# Fitting a helical minibinder to ribonuclease VapC

This site on ribonuclease VapC mixes two kinds of chemistry. Aliphatic and aromatic side chains, which favor burial, lie among glutamates and arginines, which favor water. A binder has to cover the first group without stranding the charges of the second.

Target sequence: MLLDSNIIIYAAQAEHPQIRDFISEHDIAVSALSYVEVLGYHQLTEESRLYFEEFFRIVEVFPISQAVLDRAVALRQTRRMTLGDAIIAATALVYDMALVTRNIEDFQWIGELTLVNPFDAEET

Starting minibinder, 68 residues: SSELRRLFARQLATVHEVIGAVEKTDRMWMLLGRLLFFVLESVFAGDVNSEEPFQRAVAGVLEADRNQ

The two are predicted to dock like this:
Amino acid sequence: MLLDSNIIIYAAQAEHPQIRDFISEHDIAVSALSYVEVLGYHQLTEESRLYFEEFFRIVEVFPISQAVLDRAVALRQTRRMTLGDAIIAATALVYDMALVTRNIEDFQWIGELTLVNPFDAEET
Amino acid sequence: SSELRRLFARQLATVHEVIGAVEKTDRMWMLLGRLLFFVLESVFAGDVNSEEPFQRAVAGVLEADRNQ
């Protein structure tokens, strides 16, 4: 399962032990884009940075390959998307993975894409 | 607290070393993730006494590595 950047952030918060449980129970991966989005935050505390550096050393990080770029281009040509959403969705499609997100509405128009919201028990 | 923050940083440094020390299989990735979450949960609980159970968890990961 591919995590979006917000799920990575939620997993590091005290109030979301259920997200940590979800991550511990599944094979998870992330996009290289999420490395930039999470570690590139200008107000990141030193403690959070140290934690996220180890997190990204442990999980599988998929590159933004030419195949991912080509798929993201096609997605953005179909509908308005942020660059981040297009790259994340394209990564999930290229590597045949479910996308884990809280924002199902942003991606549900992509018929080939399996979506999971870990905050919604009805999706299990 | 300053004590809890220092413990967190020290335990993360240990996790960093363990990541570098073990063979990376699907099982080892899962065990490493659980170890990292142990450190995070200990900080959220305010547990300044987590060092003994943390060291047992580290030993468990290293033993799993030796047995694969």

All structures and outcomes here are computed, with each edit judged from a predicted interface rather than measured. Every variant is made from the parent, the best design so far, and compared with it.

## F8N

Phe8, in the binder's first helix, rests against the target's Glu47. Replacing it with asparagine is predicted to be highly deleterious. No reliable binding pose emerges, perhaps because a small amide cannot supply the ring's broad packing surface.

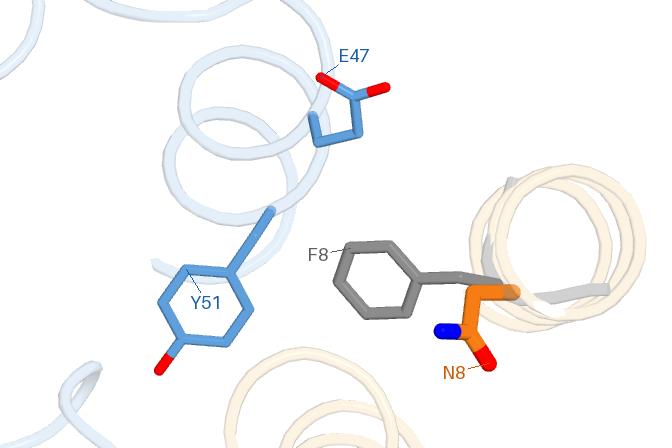
F8N overlaid on the parent's pose near target Glu47 and Tyr51, with the old side chain gray, the new one orange and target residues blue. Dashes in these pictures mark polar contacts in a single prediction; only those that persist from model to model count as bonds in the text.

## L36Q

Leu36, in the binder's second helix, nestles among target Tyr51, Glu54, Phe55 and Ile58. Glutamine here brings a large predicted loss. The binder's placement becomes uncertain, probably reflecting the cost of burying a polar amide among mostly hydrophobic neighbors.

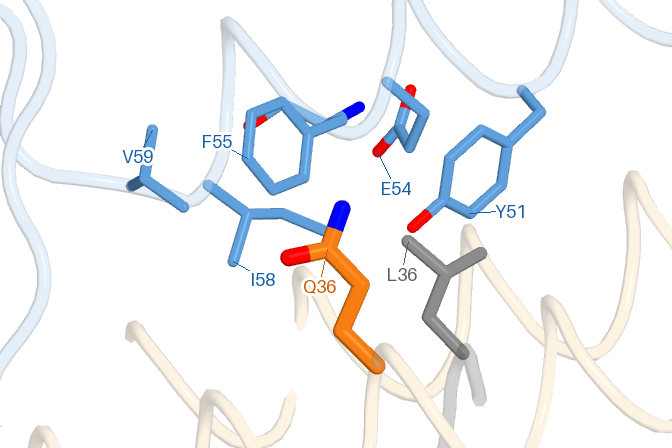
L36Q among target Tyr51, Glu54, Phe55, Ile58 and Val59.

## L40A

One turn along, binder Leu40 touches target Ala12 and Tyr51. Trimming it to alanine is predicted to diminish binding sharply. The complex has no dependable arrangement, and a methyl group may simply be too short to span those residues.

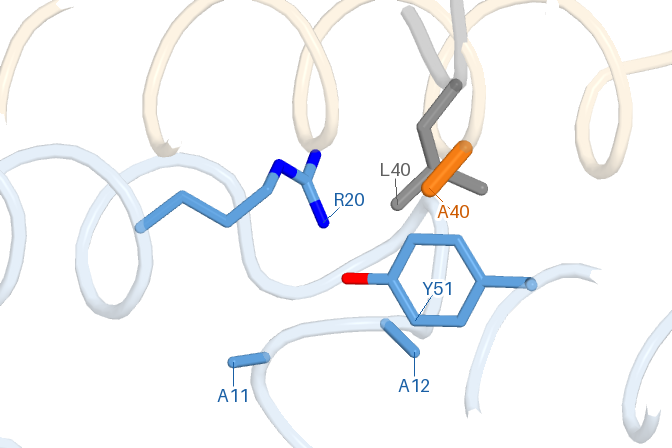
L40A beside target Ala11, Ala12, Arg20 and Tyr51.

## V15N

Val15, in the binder's first helix, only grazes target Glu54 and Ile58. Asparagine is predicted to be severely damaging, leaving no clear docking geometry. Such light contacts do not explain the result, though valine may support the binder's own hydrophobic core.

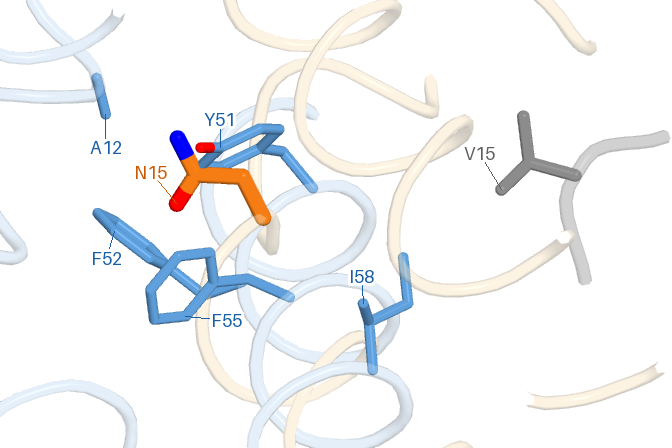
V15N overlaid on the parent's pose, with target Tyr51, Phe55 and Ile58.

## L32I

Binder Leu32 leans on target Ile58 from the second helix. Its isomer isoleucine produces a large predicted loss, and the binder cannot be placed reliably. Shape is the likely cause, since isoleucine is similarly hydrophobic but branches closer to the backbone.

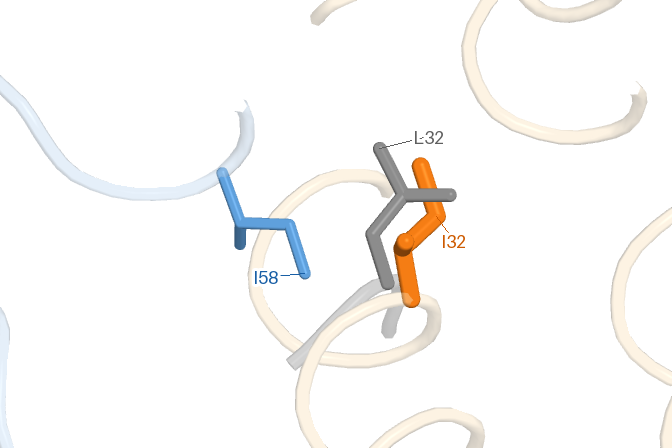
L32I next to target Ile58.

## E41I

Glu41, in the binder's second helix, forms a salt bridge with target Arg20. An edit to isoleucine is predicted to be strongly deleterious. No convincing complex remains, plausibly because a hydrocarbon cannot balance the arginine's charge.

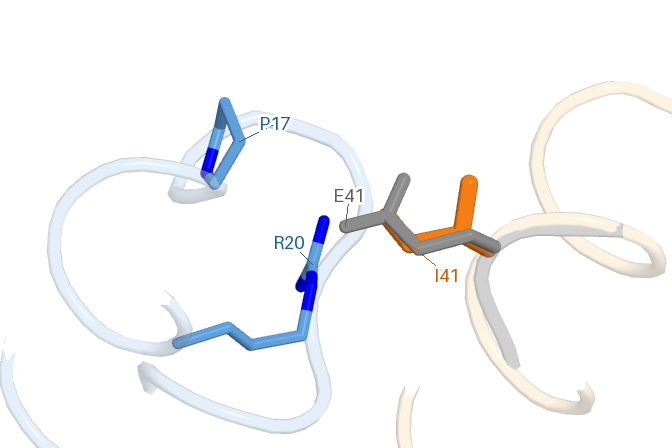
E41I overlaid on the parent's pose near target Pro17 and Arg20.

## V43F

Val43, late in the binder's second helix, has no consistent contact with the target. Phenylalanine is predicted to be beneficial. Its ring reaches target Glu47 and probably adds packing that valine is too short to provide. V43F is carried forward.

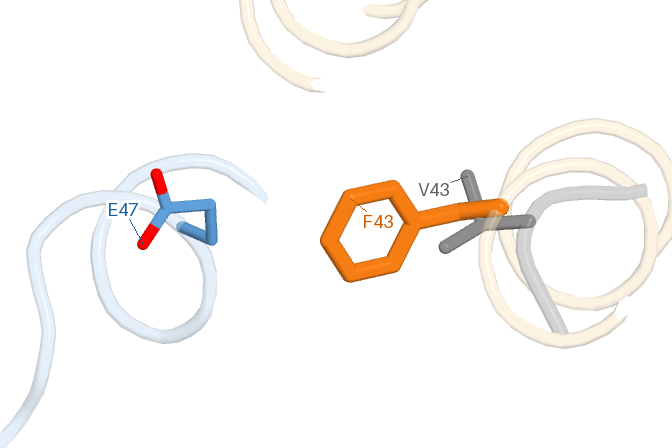
V43F next to target Glu47.

## M30R

Near the start of that helix, binder Met30 brushes target Ser24. Arginine is predicted to be neutral, so the parent keeps methionine. On the target, the new side chain hydrogen-bonds to the Glu25 backbone, lies against His26 and forms a salt bridge with Asp27. The cost of taking these polar groups out of water may offset their pairing.

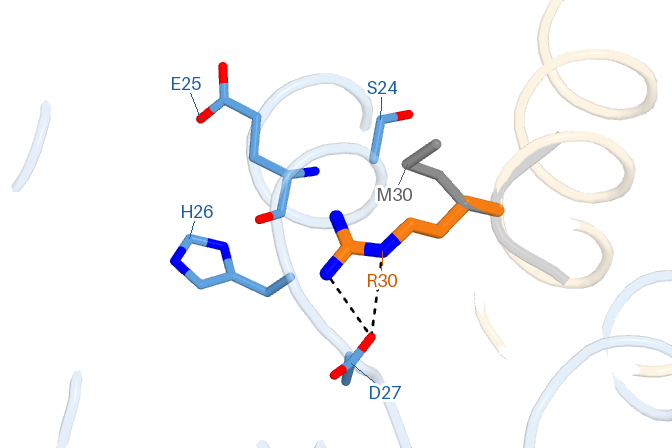
M30R beside target Ser24, Glu25, His26 and Asp27.

## L12F and H16R

In the binder's first helix, Leu12 becomes phenylalanine and His16 becomes arginine. The leucine contacts target Leu50 and Tyr51, while the histidine packs against and hydrogen-bonds to target Glu54 and Arg57. Together the edits are predicted to be very damaging, with no trustworthy pose. Crowding by the ring or repulsion between arginines could contribute, but this variant cannot separate them.

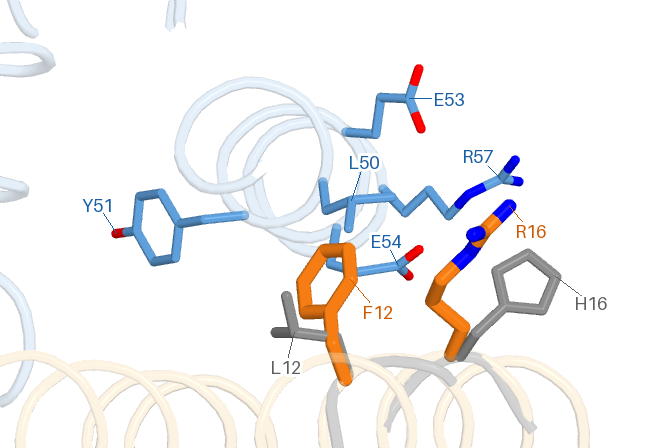
L12F and H16R overlaid on the parent's pose near target Leu50, Tyr51, Glu54 and Arg57.

## E41D

Aspartate shortens binder Glu41, the partner of target Arg20, by one carbon. The edit is predicted to be tolerated, though it is not kept. The salt bridge survives, and the contrast with isoleucine suggests that charge matters more here than exact length.

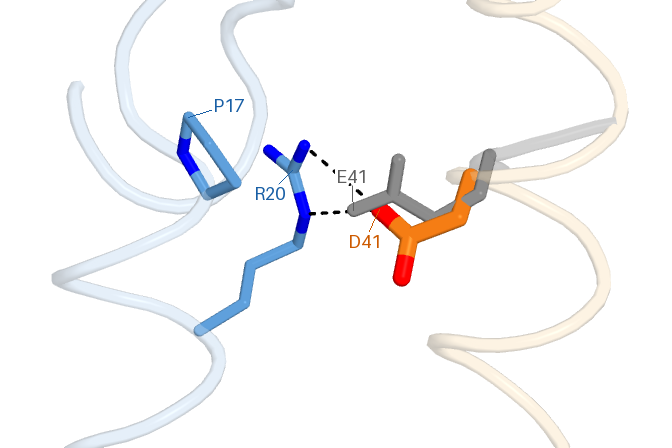
E41D near target Pro17 and Arg20.

## G33L

Gly33, in the binder's second helix, scarcely meets target Ile58. Leucine is predicted to boost binding. It settles among target Ile23, Ile28, Phe55 and Ile58, apparently filling a hydrophobic hollow, and it may also steady the helix better than flexible glycine. G33L joins V43F in the parent.

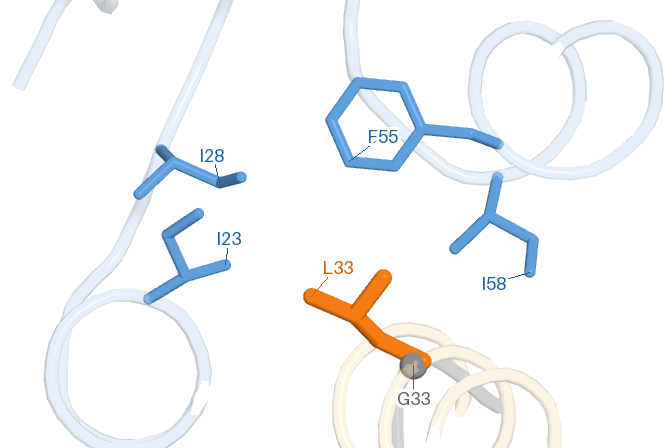
G33L among target Ile23, Ile28, Phe55 and Ile58.

## W29R and M30R

Binder Trp29, which lies against target Ile58, and Met30, which skims target Ser24, both become arginine. The result is a predicted gain, and both edits are carried forward.

Arg29 hydrogen-bonds to the target's Ile58 backbone and touches its Glu60, while Arg30 meets target His26 and pairs with Asp27. Nearby, binder Leu33 trades target Ile23 for Val59, and binder Asp26 comes against target Asp27. Positive charge plausibly suits these acidic loops and eases that meeting of like charges. M30R alone is neutral in an earlier parent, so the gain may depend on W29R or on the combination.

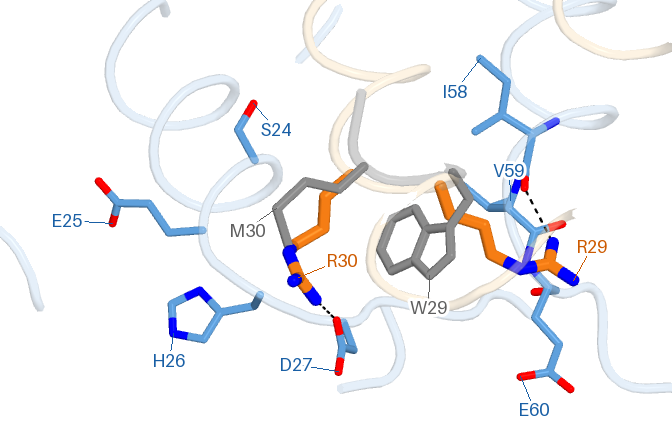
W29R and M30R with target His26, Asp27, Ile58 and Glu60.

## F37D and F43R

Two rings on the binder's second helix give way to charges. Phe37, against target Arg20, Ile23 and Tyr51, becomes aspartate, and Phe43, against target Glu47, becomes arginine. The pair is predicted to be neutral and is not adopted.

Asp37 touches only target Arg20. Arg43 forms a salt bridge with target Glu47, while binder Arg5 loses its own bridge to that residue. Gains and losses may roughly cancel.

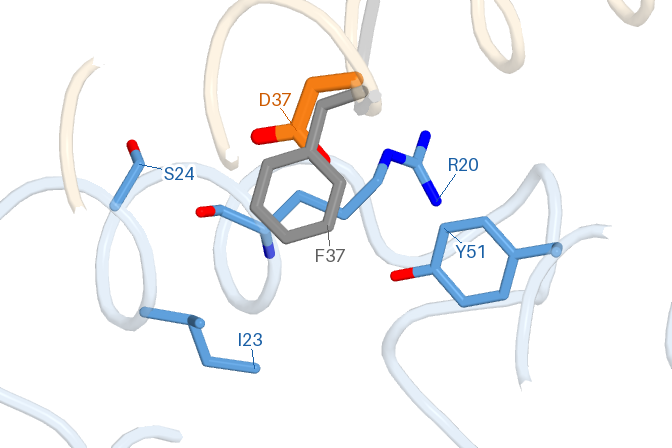
F37D near target Arg20, Ile23, Ser24 and Tyr51.

## R29I

Binder Arg29 engages the target's Ile58 backbone and Glu60. Isoleucine is predicted to be tolerated, leaving the parent unchanged. It makes only glancing contact with Ile58, while binder Lys24 gains a hydrogen bond to the target's Arg57 backbone. Arginine thus seems dispensable at 29, and the earlier gain may owe something to removing bulky tryptophan.

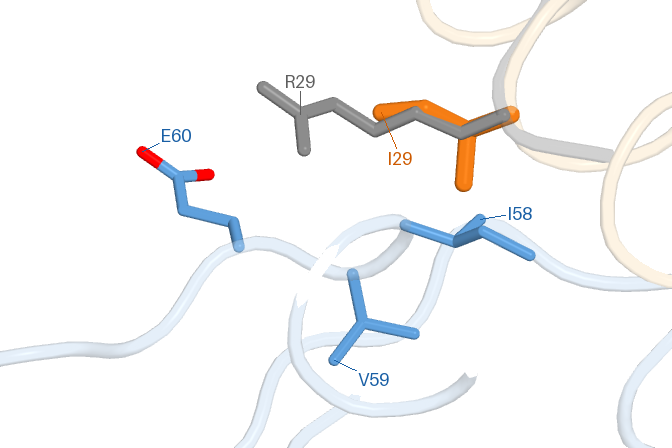
R29I beside target Ile58, Val59 and Glu60.

## L40Q

Glutamine replaces binder Leu40 against target Ala12 and Tyr51. The predicted effect is neutral, and leucine stays. Glutamine preserves both contacts and hydrogen-bonds to the Ala12 backbone. Set beside alanine, it suggests that this position needs reach and accepts a polar group that finds a partner.

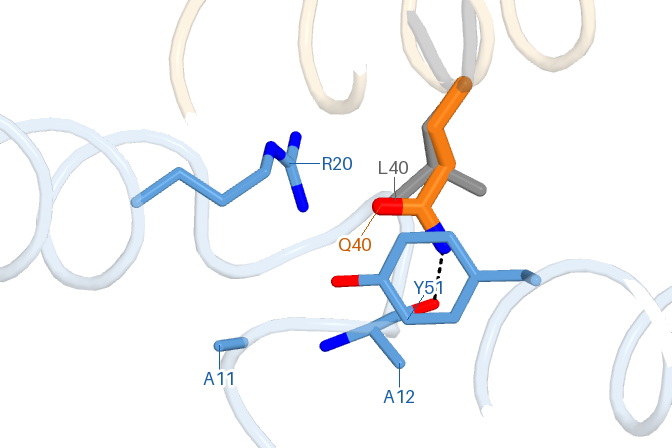
L40Q beside target Ala11, Ala12, Arg20 and Tyr51.

## I19R and F37E

Ile19, in the binder's first helix, touches target Glu54, Arg57 and Ile58 and becomes arginine. Binder Phe37, against target Arg20, Ile23 and Tyr51, becomes glutamate. The combination is predicted to diminish binding and is dropped.

Arg19 forms a salt bridge with target Glu54, but binder His16 loses its hydrogen bonds to target Arg57. Glu37 touches target Arg20 and hydrogen-bonds to Ser24, yet sits near the target's negative Asp21. Repulsion, lost packing and disturbed hydrogen bonds could all contribute, and neither edit can be singled out.

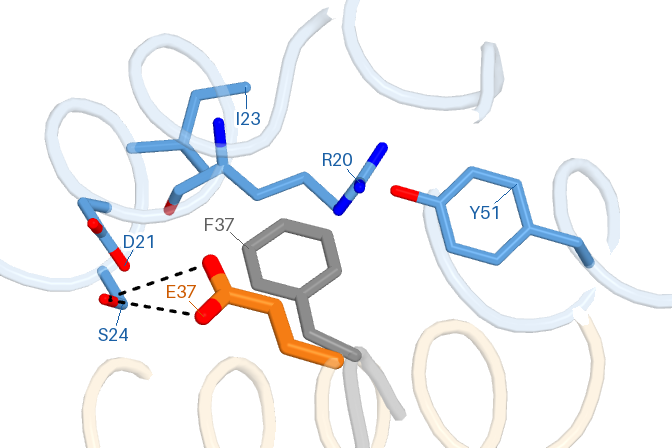
F37E among target Arg20, Asp21, Ile23, Ser24 and Tyr51.

## A9Y and H16R

In the binder's first helix, Ala9, lightly touching target Leu50, becomes tyrosine, and His16, hydrogen-bonded to target Glu54 and Arg57, becomes arginine. This variant is predicted to be neutral, and the parent stands.

Tyr9 contacts target Leu50 and hydrogen-bonds to Glu47. Arg16 keeps histidine's packing but loses its hydrogen bonds and brings positive charge near target Arg57, so the edits may offset each other. Arginine's acceptance here casts suspicion on L12F in the earlier pair, although the backgrounds differ.

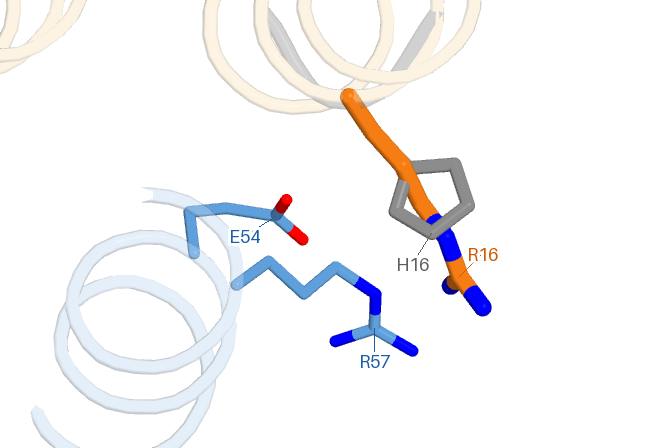
H16R beside target Glu54 and Arg57.

## What VapC wants from a binder

The best design carries W29R, M30R, G33L and V43F, a large predicted gain over the start, and its modelled interface is confident.

Final sequence: SSELRRLFARQLATVHEVIGAVEKTDRMRRLLLRLLFFVLESFFAGDVNSEEPFQRAVAGVLEADRNQ

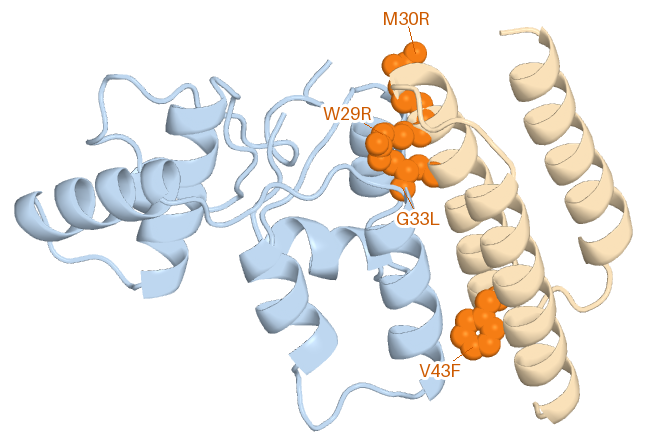
The final complex, with the target pale blue, the binder pale orange and side chains that differ from the start as orange spheres.

The predictions favor a hydrophobic center, with leucines at binder positions 32, 33 and 36 covering the target's patch of Tyr51, Phe55 and Ile58. Position 40 needs the reach of leucine or glutamine. On the first helix, they favor keeping Phe8 and Val15, with less direct support for Leu12 and Ile19.

Around that center, they favor an acid at binder position 41 for target Arg20 and a large side chain at 43 for target Glu47. Arginine at 30, facing target Asp27, fits alongside either arginine or isoleucine at 29.

They disfavor asparagine at 8 or 15, glutamine at 36, isoleucine at 32 or 41 and alanine at 40, as well as L12F with H16R and I19R with F37E. An extra salt bridge or hydrogen bond does not by itself ensure a predicted gain, whereas both single edits predicted to help add nonpolar bulk where the binder has little contact.